# Tuning a minibinder against a YCII-related domain-containing protein

The target is a YCII-related domain-containing protein.

Target sequence: MKFLMLVFSDPARSSDEEPPVPIEQWVEEAYGSGKATDGDRLRPSAEARTIRRRDGEVRVTDGPATPAHVEIAGFDILECADMEEAIALAGRHPMATAGIIELRPAWPLDL

Starting binder sequence: GILDRVRERIRRFMSRFPGPLSEEDKERARRDFREFREEIKRLLREYGLEATNDRLNRAGQNFIDGMRDLFTAAMIRVVPIAMREKREREARQ

Predicted complex (target, then binder):
Amino acid sequence: MKFLMLVFSDPARSSDEEPPVPIEQWVEEAYGSGKATDGDRLRPSAEARTIRRRDGEVRVTDGPATPAHVEIAGFDILECADMEEAIALAGRHPMATAGIIELRPAWPLDL
Amino acid sequence: GILDRVRERIRRFMSRFPGPLSEEDKERARRDFREFREEIKRLLREYGLEATNDRLNRAGQNFIDGMRDLFTAAMIRVVPIAMREKREREARQ
């Protein structure tokens, strides 16, 4: 199953809790096993552009489509057997401790 | 194997900048990163692997921006991604 893993910074979180593994070890395990296949850090939401097409015209507005208190800071694409495996992998990511991680399962096509 | 050799090149590069980068150090770091990038490309080619300058530059920008752990992580993932891309390329031929 494919998942979009969204990594958020959480400015309201103030903690010195240590993650289970450092980011370099997480990346080695996840990418080395093929359970993560790509990812990157993202520019701040203020640099986002929101695009709509209305009445045949493309309309572009500055910023994210949905403003929020939490900031998307990065992403990974996961290939896991199921949601339980994806949760276990995500839970070891340092940003599960320091921030927030959201998993969005891809919807497989019934073709 | 290739991953251990990449880790050693990362360690050697980072040892040239043991602390936070001053603004003066950033230009030297950019220059040294360009040399390091070419070393990584040569090393990958020894294993039949390739990585684009764009991917390597995005990883390297983490270092210039003071995100040393993210630099290491981004450089480490280059290897399994390059292996997957090689398999995909060969499957199309």
């Amino acid at each position: 199953m494919k998942f979009l893993m969204l990594v958020f910074s959480d400015p309201a979180r103030s903690s010195d809790e240590e993650p289970p593994v450092p980011i370099e070890q997480w990346v080695e395990e996840a990418y080395g096993s093929g359970k993560a296949t790509d990812g990157d850090r993202l520019r701040p939401s203020a640099e986002a552009r929101t695009i709509r097409r209305r009445d045949g015209e493309v309309r572009v507005t500055d910023g994210p489509a949905t403003p929020a208190h939490v900031e998307i800071a990065g992403f990974d694409i996961l290939e896991c057997a199921d949601m339980e495996e994806a949760i276990a992998l995500a839970g070891r990511h340092p940003m599960a401790t320091a921030g927030i991680i959201e998993l969005r399962p891809a919807w497989p096509l019934d073709l | 194997g290739i991953l251990d050799r990449v880790r050693e090149r990362i360690r050697r590069f980072m040892s040239r900048f043991p602390g936070p980068l001053s603004e003066e150090d950033k230009e030297r770091a950019r220059r040294d990163f360009r040399e390091f990038r070419e070393e990584i490309k040569r090393l990958l080619r020894e294993y039949g692997l390739e990585a684009t300058n764009d991917r390597l530059n995005r990883a390297g920008q983490n270092f210039i921006d003071g995100m040393r752990d993210l630099f290491t992580a981004a450089m480490i993932r280059v290897v399994p991604i390059a292996m997957r891309e090689k398999r995909e390329r060969e499957a199309r031929q």

All structures and outcomes below are predictions from a structural model, plausible but untested by experiment.

## Trial 1: Arg68Pro, Leu70Val, Pro80Phe

With these substitutions in the binder's helix 4, the modelled interface deteriorates sharply relative to the reference, the best design so far. In the reference, Arg68 has no lasting target contact, Leu70 grazes target Ile23, and Pro80 rests against target Tyr31. The variant has no reliable binding position, so no single substitution can be blamed.

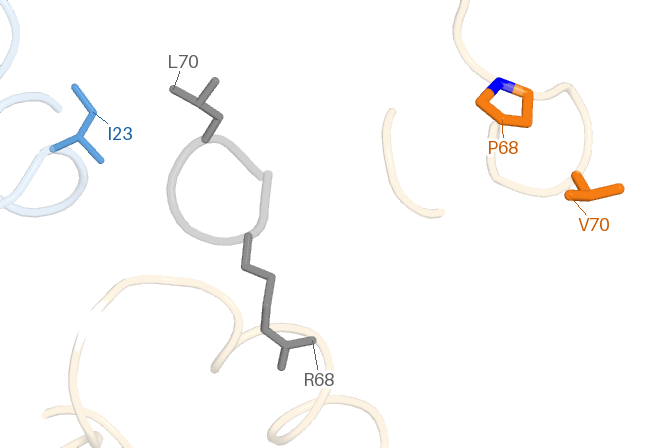
Leu70Val and Arg68Pro overlaid on the reference pose near Ile23, with old side chains gray, new ones orange and target residues blue. Only one of the repeated predictions is pictured each time, with dashes for its possible hydrogen bonds; the text counts only contacts that most of the models share.

## Trial 2: Pro80Asn

This substitution is predicted to be beneficial, and the variant becomes the reference. Asparagine lies against target Tyr31 just as proline did, so the contacts do not explain the gain. Proline lacks a backbone NH for helical hydrogen bonding, and replacing it may steady helix 4.

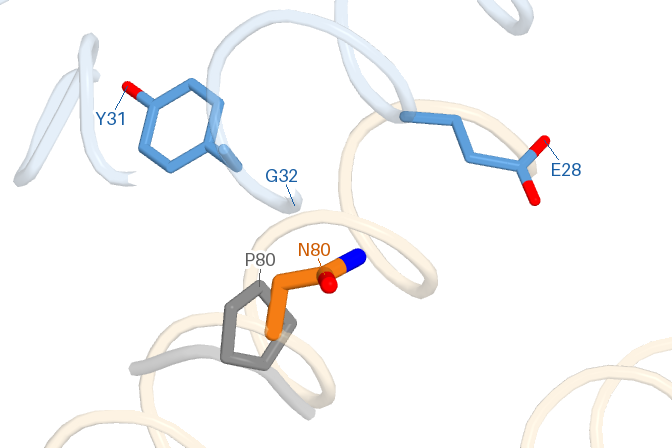
Pro80Asn with target Glu28, Tyr31 and Gly32.

## Trial 3: Thr72Val

The modelled interface deteriorates greatly. Binder Thr72, in helix 4, sits against target Glu24. Valine keeps the branched shape but trades a hydroxyl for a methyl group. The variant cannot be placed with confidence, and the contacts do not reveal why.

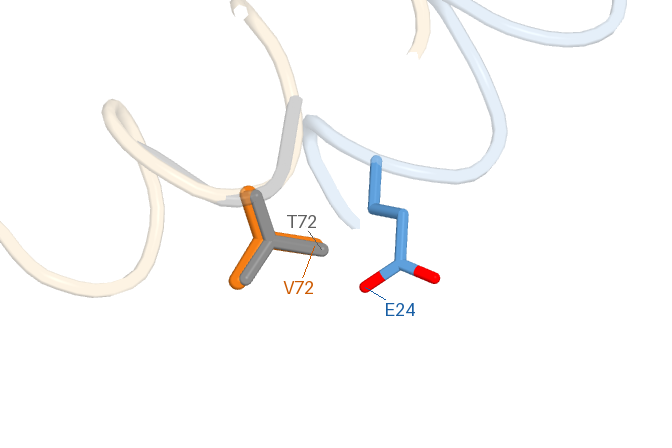
Thr72Val overlaid on the reference pose near target Glu24.

## Trial 4: Leu3Phe, Ile76Val, Asn80Glu

This combination is predicted to be strongly deleterious. Binder Leu3, in helix 1, only brushes target Glu28, while Ile76 leans on Glu24 and Glu28, and Asn80 on Tyr31. The variant's placement is uncertain. Shortening residue 76 or adding negative charge near an acidic target helix could each contribute.

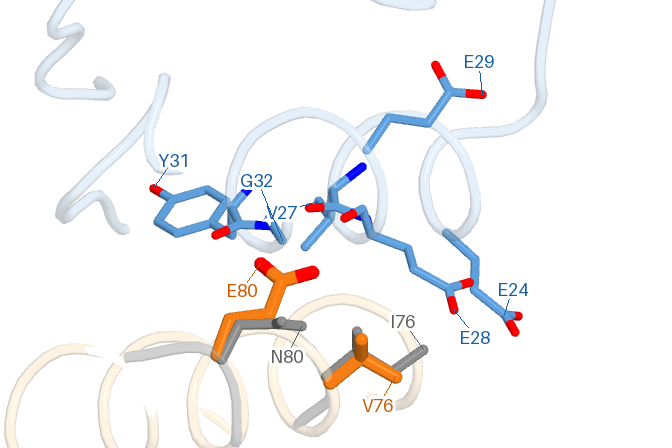
Asn80Glu and Ile76Val overlaid on the reference pose, with target Glu24, Glu28 and Tyr31.

## Trial 5: Arg7Ser, Ala73Met, Arg77Thr

The modelled interface deteriorates markedly. In the reference, binder Arg7 forms salt bridges with target Glu24 and Glu28, and Ala73 nestles against Ile23, Glu24 and Val27. Binder Arg77 touches Tyr31, hydrogen-bonds to the Gly39 backbone and pairs with Asp40. No dependable pose remains, perhaps because two positive charges disappear while a snug site gains bulk.

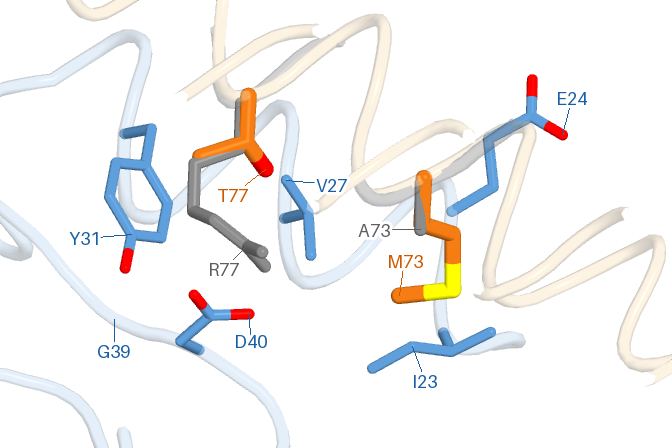
Arg77Thr and Ala73Met overlaid on the reference pose, with target Ile23, Val27, Tyr31 and Asp40.

## Trial 6: Ile76Gln

A strongly deleterious effect is predicted. Binder Ile76 lies against target Glu24 and Glu28, whose side chains have nonpolar stems despite their charged tips. With glutamine the pose becomes uncertain, suggesting that a flexible, polar residue covers this surface less well.

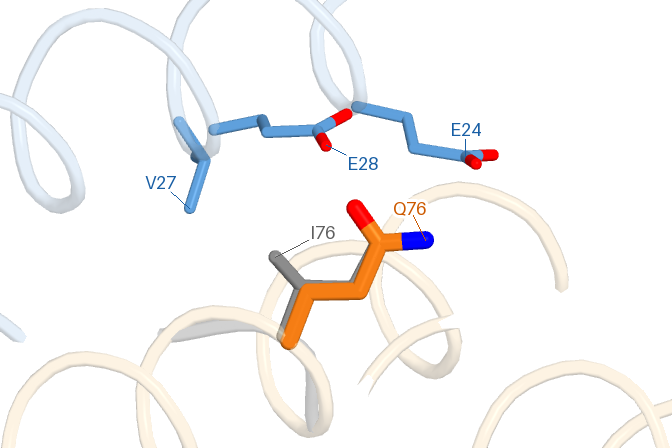
Ile76Gln overlaid on the reference pose, with target Glu24, Val27 and Glu28.

## Trial 7: Asn62Asp

The modelled interface deteriorates severely. Binder Asn62, in helix 3, hydrogen-bonds to target Arg41. Aspartate might seem a natural partner for arginine, yet the model finds no convincing arrangement. Possibly the amide's hydrogen-bond donor matters, or the new charge is unwelcome near target Asp40.

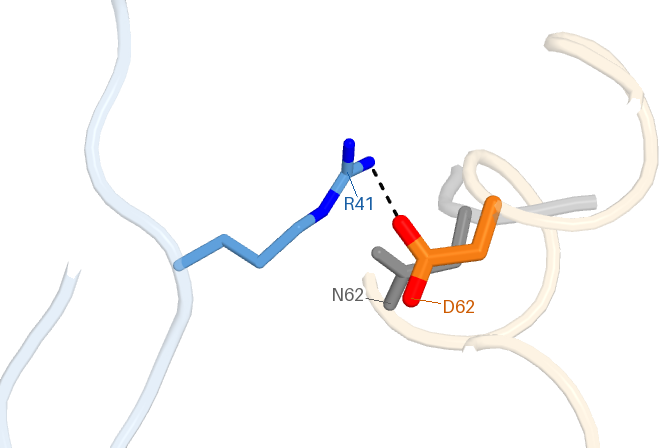
Asn62Asp with target Arg41.

## Trial 8: Met67Lys

This substitution is predicted to be highly deleterious. Binder Met67, in the loop before helix 4, rests against target Arg41. Lysine would put a positive charge beside another, which may explain why the variant has no well-defined pose.

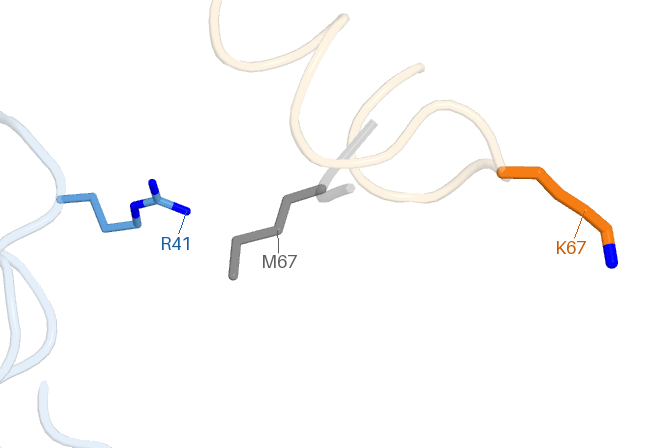
Met67Lys overlaid on the reference pose near target Arg41.

## Trial 9: Ile81Lys

The modelled interface deteriorates substantially. Binder Ile81, in helix 4, contacts target Tyr31 and Asp38. Lysine could in principle pair with the aspartate, but no reliable complex emerges. Nonpolar contact with the tyrosine is probably worth more here.

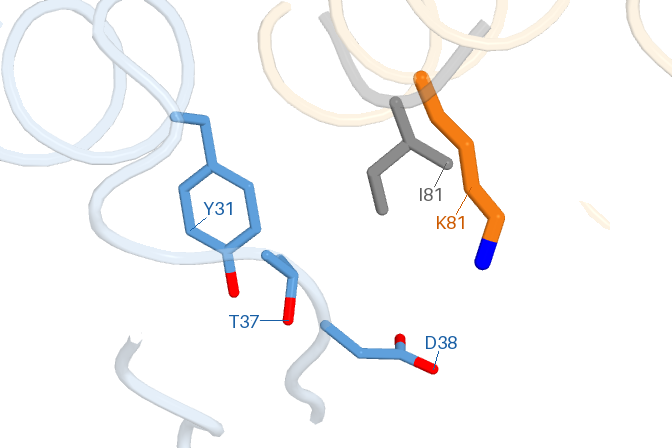
Ile81Lys with target Tyr31, Thr37 and Asp38.

## Trial 10: Ala73Phe

The predicted effect is strongly deleterious. Binder Ala73 fits against target Ile23, Glu24 and Val27, whereas Phe73 meets Arg13, Ser15, Thr97 and Ala98 in a different pose. The original site apparently has no room for an aromatic ring.

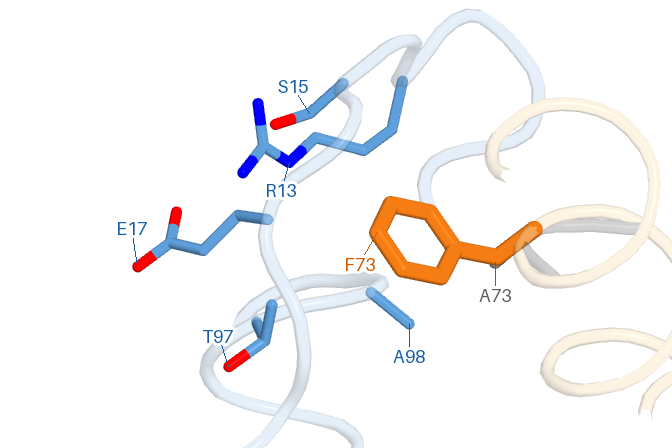
Ala73Phe with the old binder overlaid on the new pose, near target Arg13, Ser15, Thr97 and Ala98.

## Trial 11: Leu70Val

The modelled interface deteriorates steeply. Binder Leu70 makes only glancing contact with target Ile23, which hardly explains why the pose becomes unreliable. Valine's shorter reach or poorer helix propensity may matter. This substitution could also account for the result of trial 1.

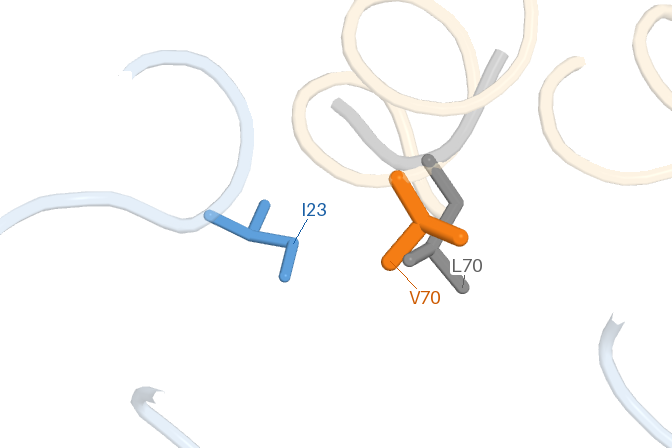
Leu70Val with target Ile23.

## Trial 12: Asp65Glu, Arg77Pro, Asn80Gly

Together these are predicted to be very deleterious. Binder Asp65, in helix 3, forms a salt bridge with target Arg41, and glutamate would lengthen its reach. Proline removes the side chain that meets target Tyr31, Gly39 and Asp40, and glycine removes another beside Tyr31. Both also tend to destabilize helices, a plausible reason why no trustworthy pose is found.

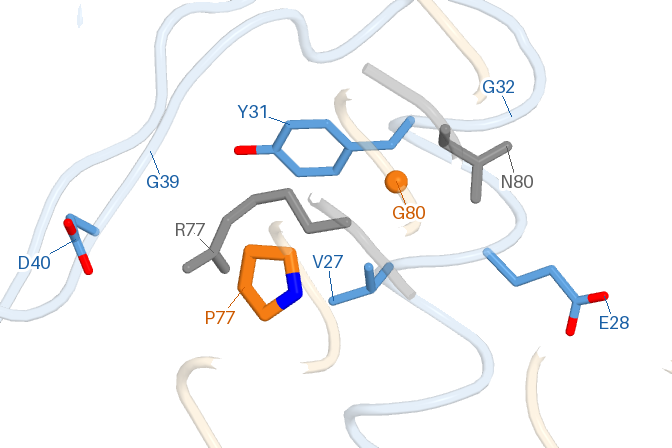
Arg77Pro and Asn80Gly with target Tyr31, Gly39 and Asp40.

## Trial 13: Arg7Asn, Arg77Glu, Arg84Ala

The modelled interface deteriorates heavily. Binder Arg7 and Arg77 supplied salt bridges to target Glu24, Glu28 and Asp40, and Arg84 hydrogen-bonded to the Thr37 backbone. The variant cannot be docked reliably. Removing three positive charges and adding a negative one probably suits this acidic surface poorly.

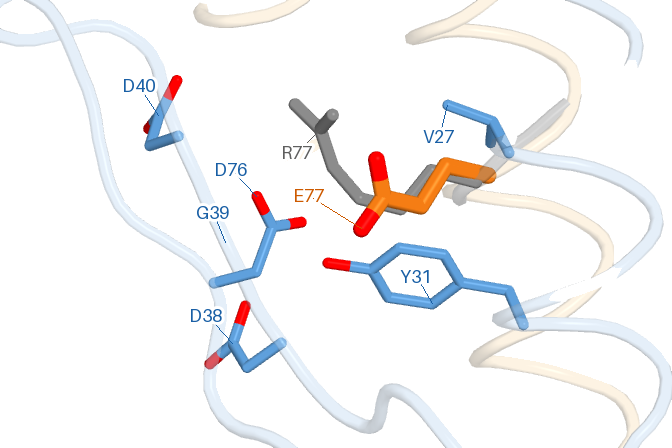
Arg77Glu overlaid on the reference pose, with target Tyr31, Asp38, Gly39 and Asp40.

## Trial 14: Arg68Pro, Thr72Val, Asn80Phe

The modelled interface improves greatly, and this variant becomes the reference. Where binder Asn80 touched only target Tyr31, Phe80 spreads across Glu28, Tyr31 and Gly32. Glycine's lack of a side chain plausibly leaves room for the ring. Binder Val72 keeps the contact with target Glu24. Pro68, like the arginine before it, has no lasting target contact, and sits at the start of helix 4, where proline is usually tolerated.

The broader contact at position 80 is an attractive explanation, but it is not isolated. Thr72Val was deleterious alone, and Pro68 and Phe80 both appeared in trial 1, so context evidently matters.

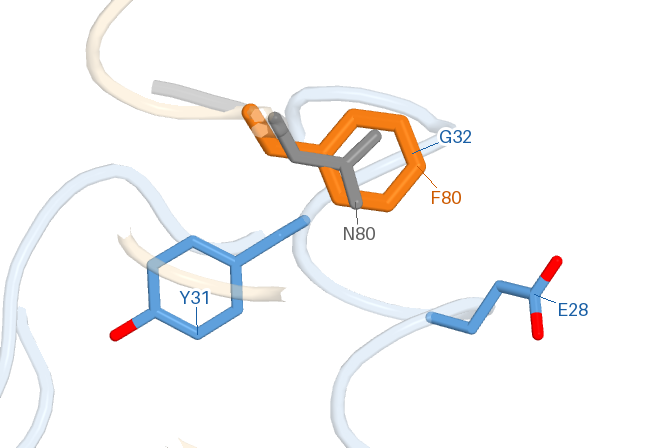
Asn80Phe with target Glu28, Tyr31 and Gly32.

## Trial 15: Ile76Gln, Arg77Asp, Ile81Val

These substitutions are predicted to be severely deleterious. The binder shifts to another pose, and residue 76 loses target Glu28 without finding a steady partner. Residue 77 leaves Tyr31 and Gly39 to hydrogen-bond with the Ile23 backbone, while residue 81 trades Tyr31 and Asp38 for Pro22. Ile76Gln was already harmful alone, and an aspartate near the target's acidic strand may add to the damage.

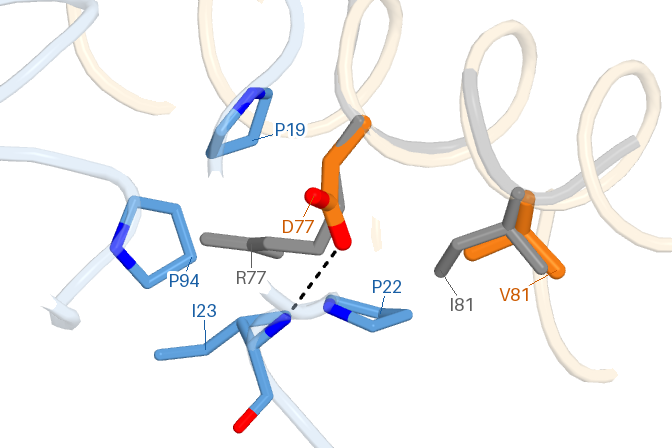
Arg77Asp and Ile81Val with the old binder overlaid on the new pose, near target Pro22 and Ile23.

## Trial 16: Ala73Thr, Phe80Leu, Arg84Gln

The modelled interface deteriorates considerably. Binder Thr73 keeps target Val27 but loses Ile23 and Glu24. Leu80 retains Glu28 and Tyr31, exchanging Gly32 for Val27, and Gln84 leaves Thr37 and merely skims Gly34. The unchanged binder residues Leu70, Val72 and Ile81 lose Ile23, Glu24 and Asp38, respectively. The larger residue 73 may push helix 4 away, although the three effects cannot be separated.

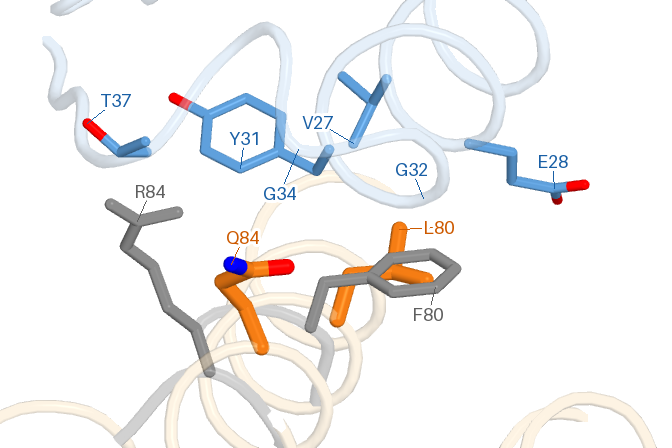
Phe80Leu and Arg84Gln with target Tyr31, Gly32, Gly34 and Thr37.

## What this target wants from a binder

The best design comes from trial 14 and differs from the start by Arg68Pro, Thr72Val and Pro80Phe. Its modelled interface is much improved and is predicted with confidence.

Final binder sequence: GILDRVRERIRRFMSRFPGPLSEEDKERARRDFREFREEIKRLLREYGLEATNDRLNRAGQNFIDGMPDLFVAAMIRVVFIAMREKREREARQ

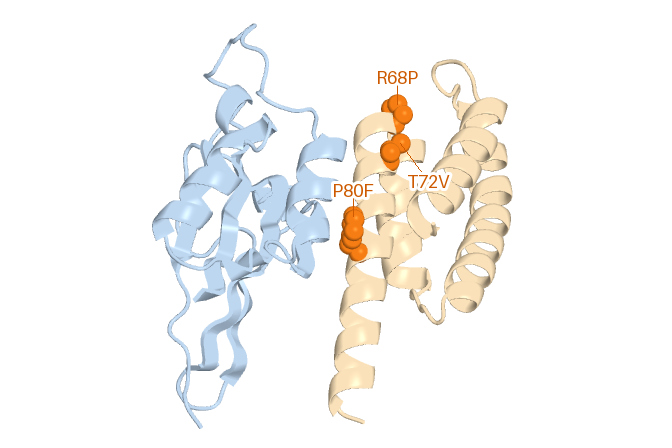
The final complex, with the target pale blue, the binder pale orange and side chains that differ from the start as orange spheres.

The predictions favor a largely nonpolar face on binder helix 4, laid along the target helix spanning Ile23 to Gly32. Position 73 is best kept as small as alanine, with leucine at 70 and isoleucine at 76 and 81. Phenylalanine at 80, covering target Tyr31 and Gly32, is favored in the company of Pro68 and Val72.

Around this core, the predictions favor matched polar partners: binder Arg7 with target Glu28, binder Arg58 with target Asp40, and binder Asn62 and Asp65 with target Arg41. Binder Arg77 lies against target Tyr31 and Gly39, and binder Arg84 against target Thr37, though these arginines were only changed in combinations.

The predictions disfavor bulk at binder position 73, valine at 70, glutamine at 76, lysine at 67 or 81, aspartate at 62, and combinations that strip away the arginines facing this acidic surface.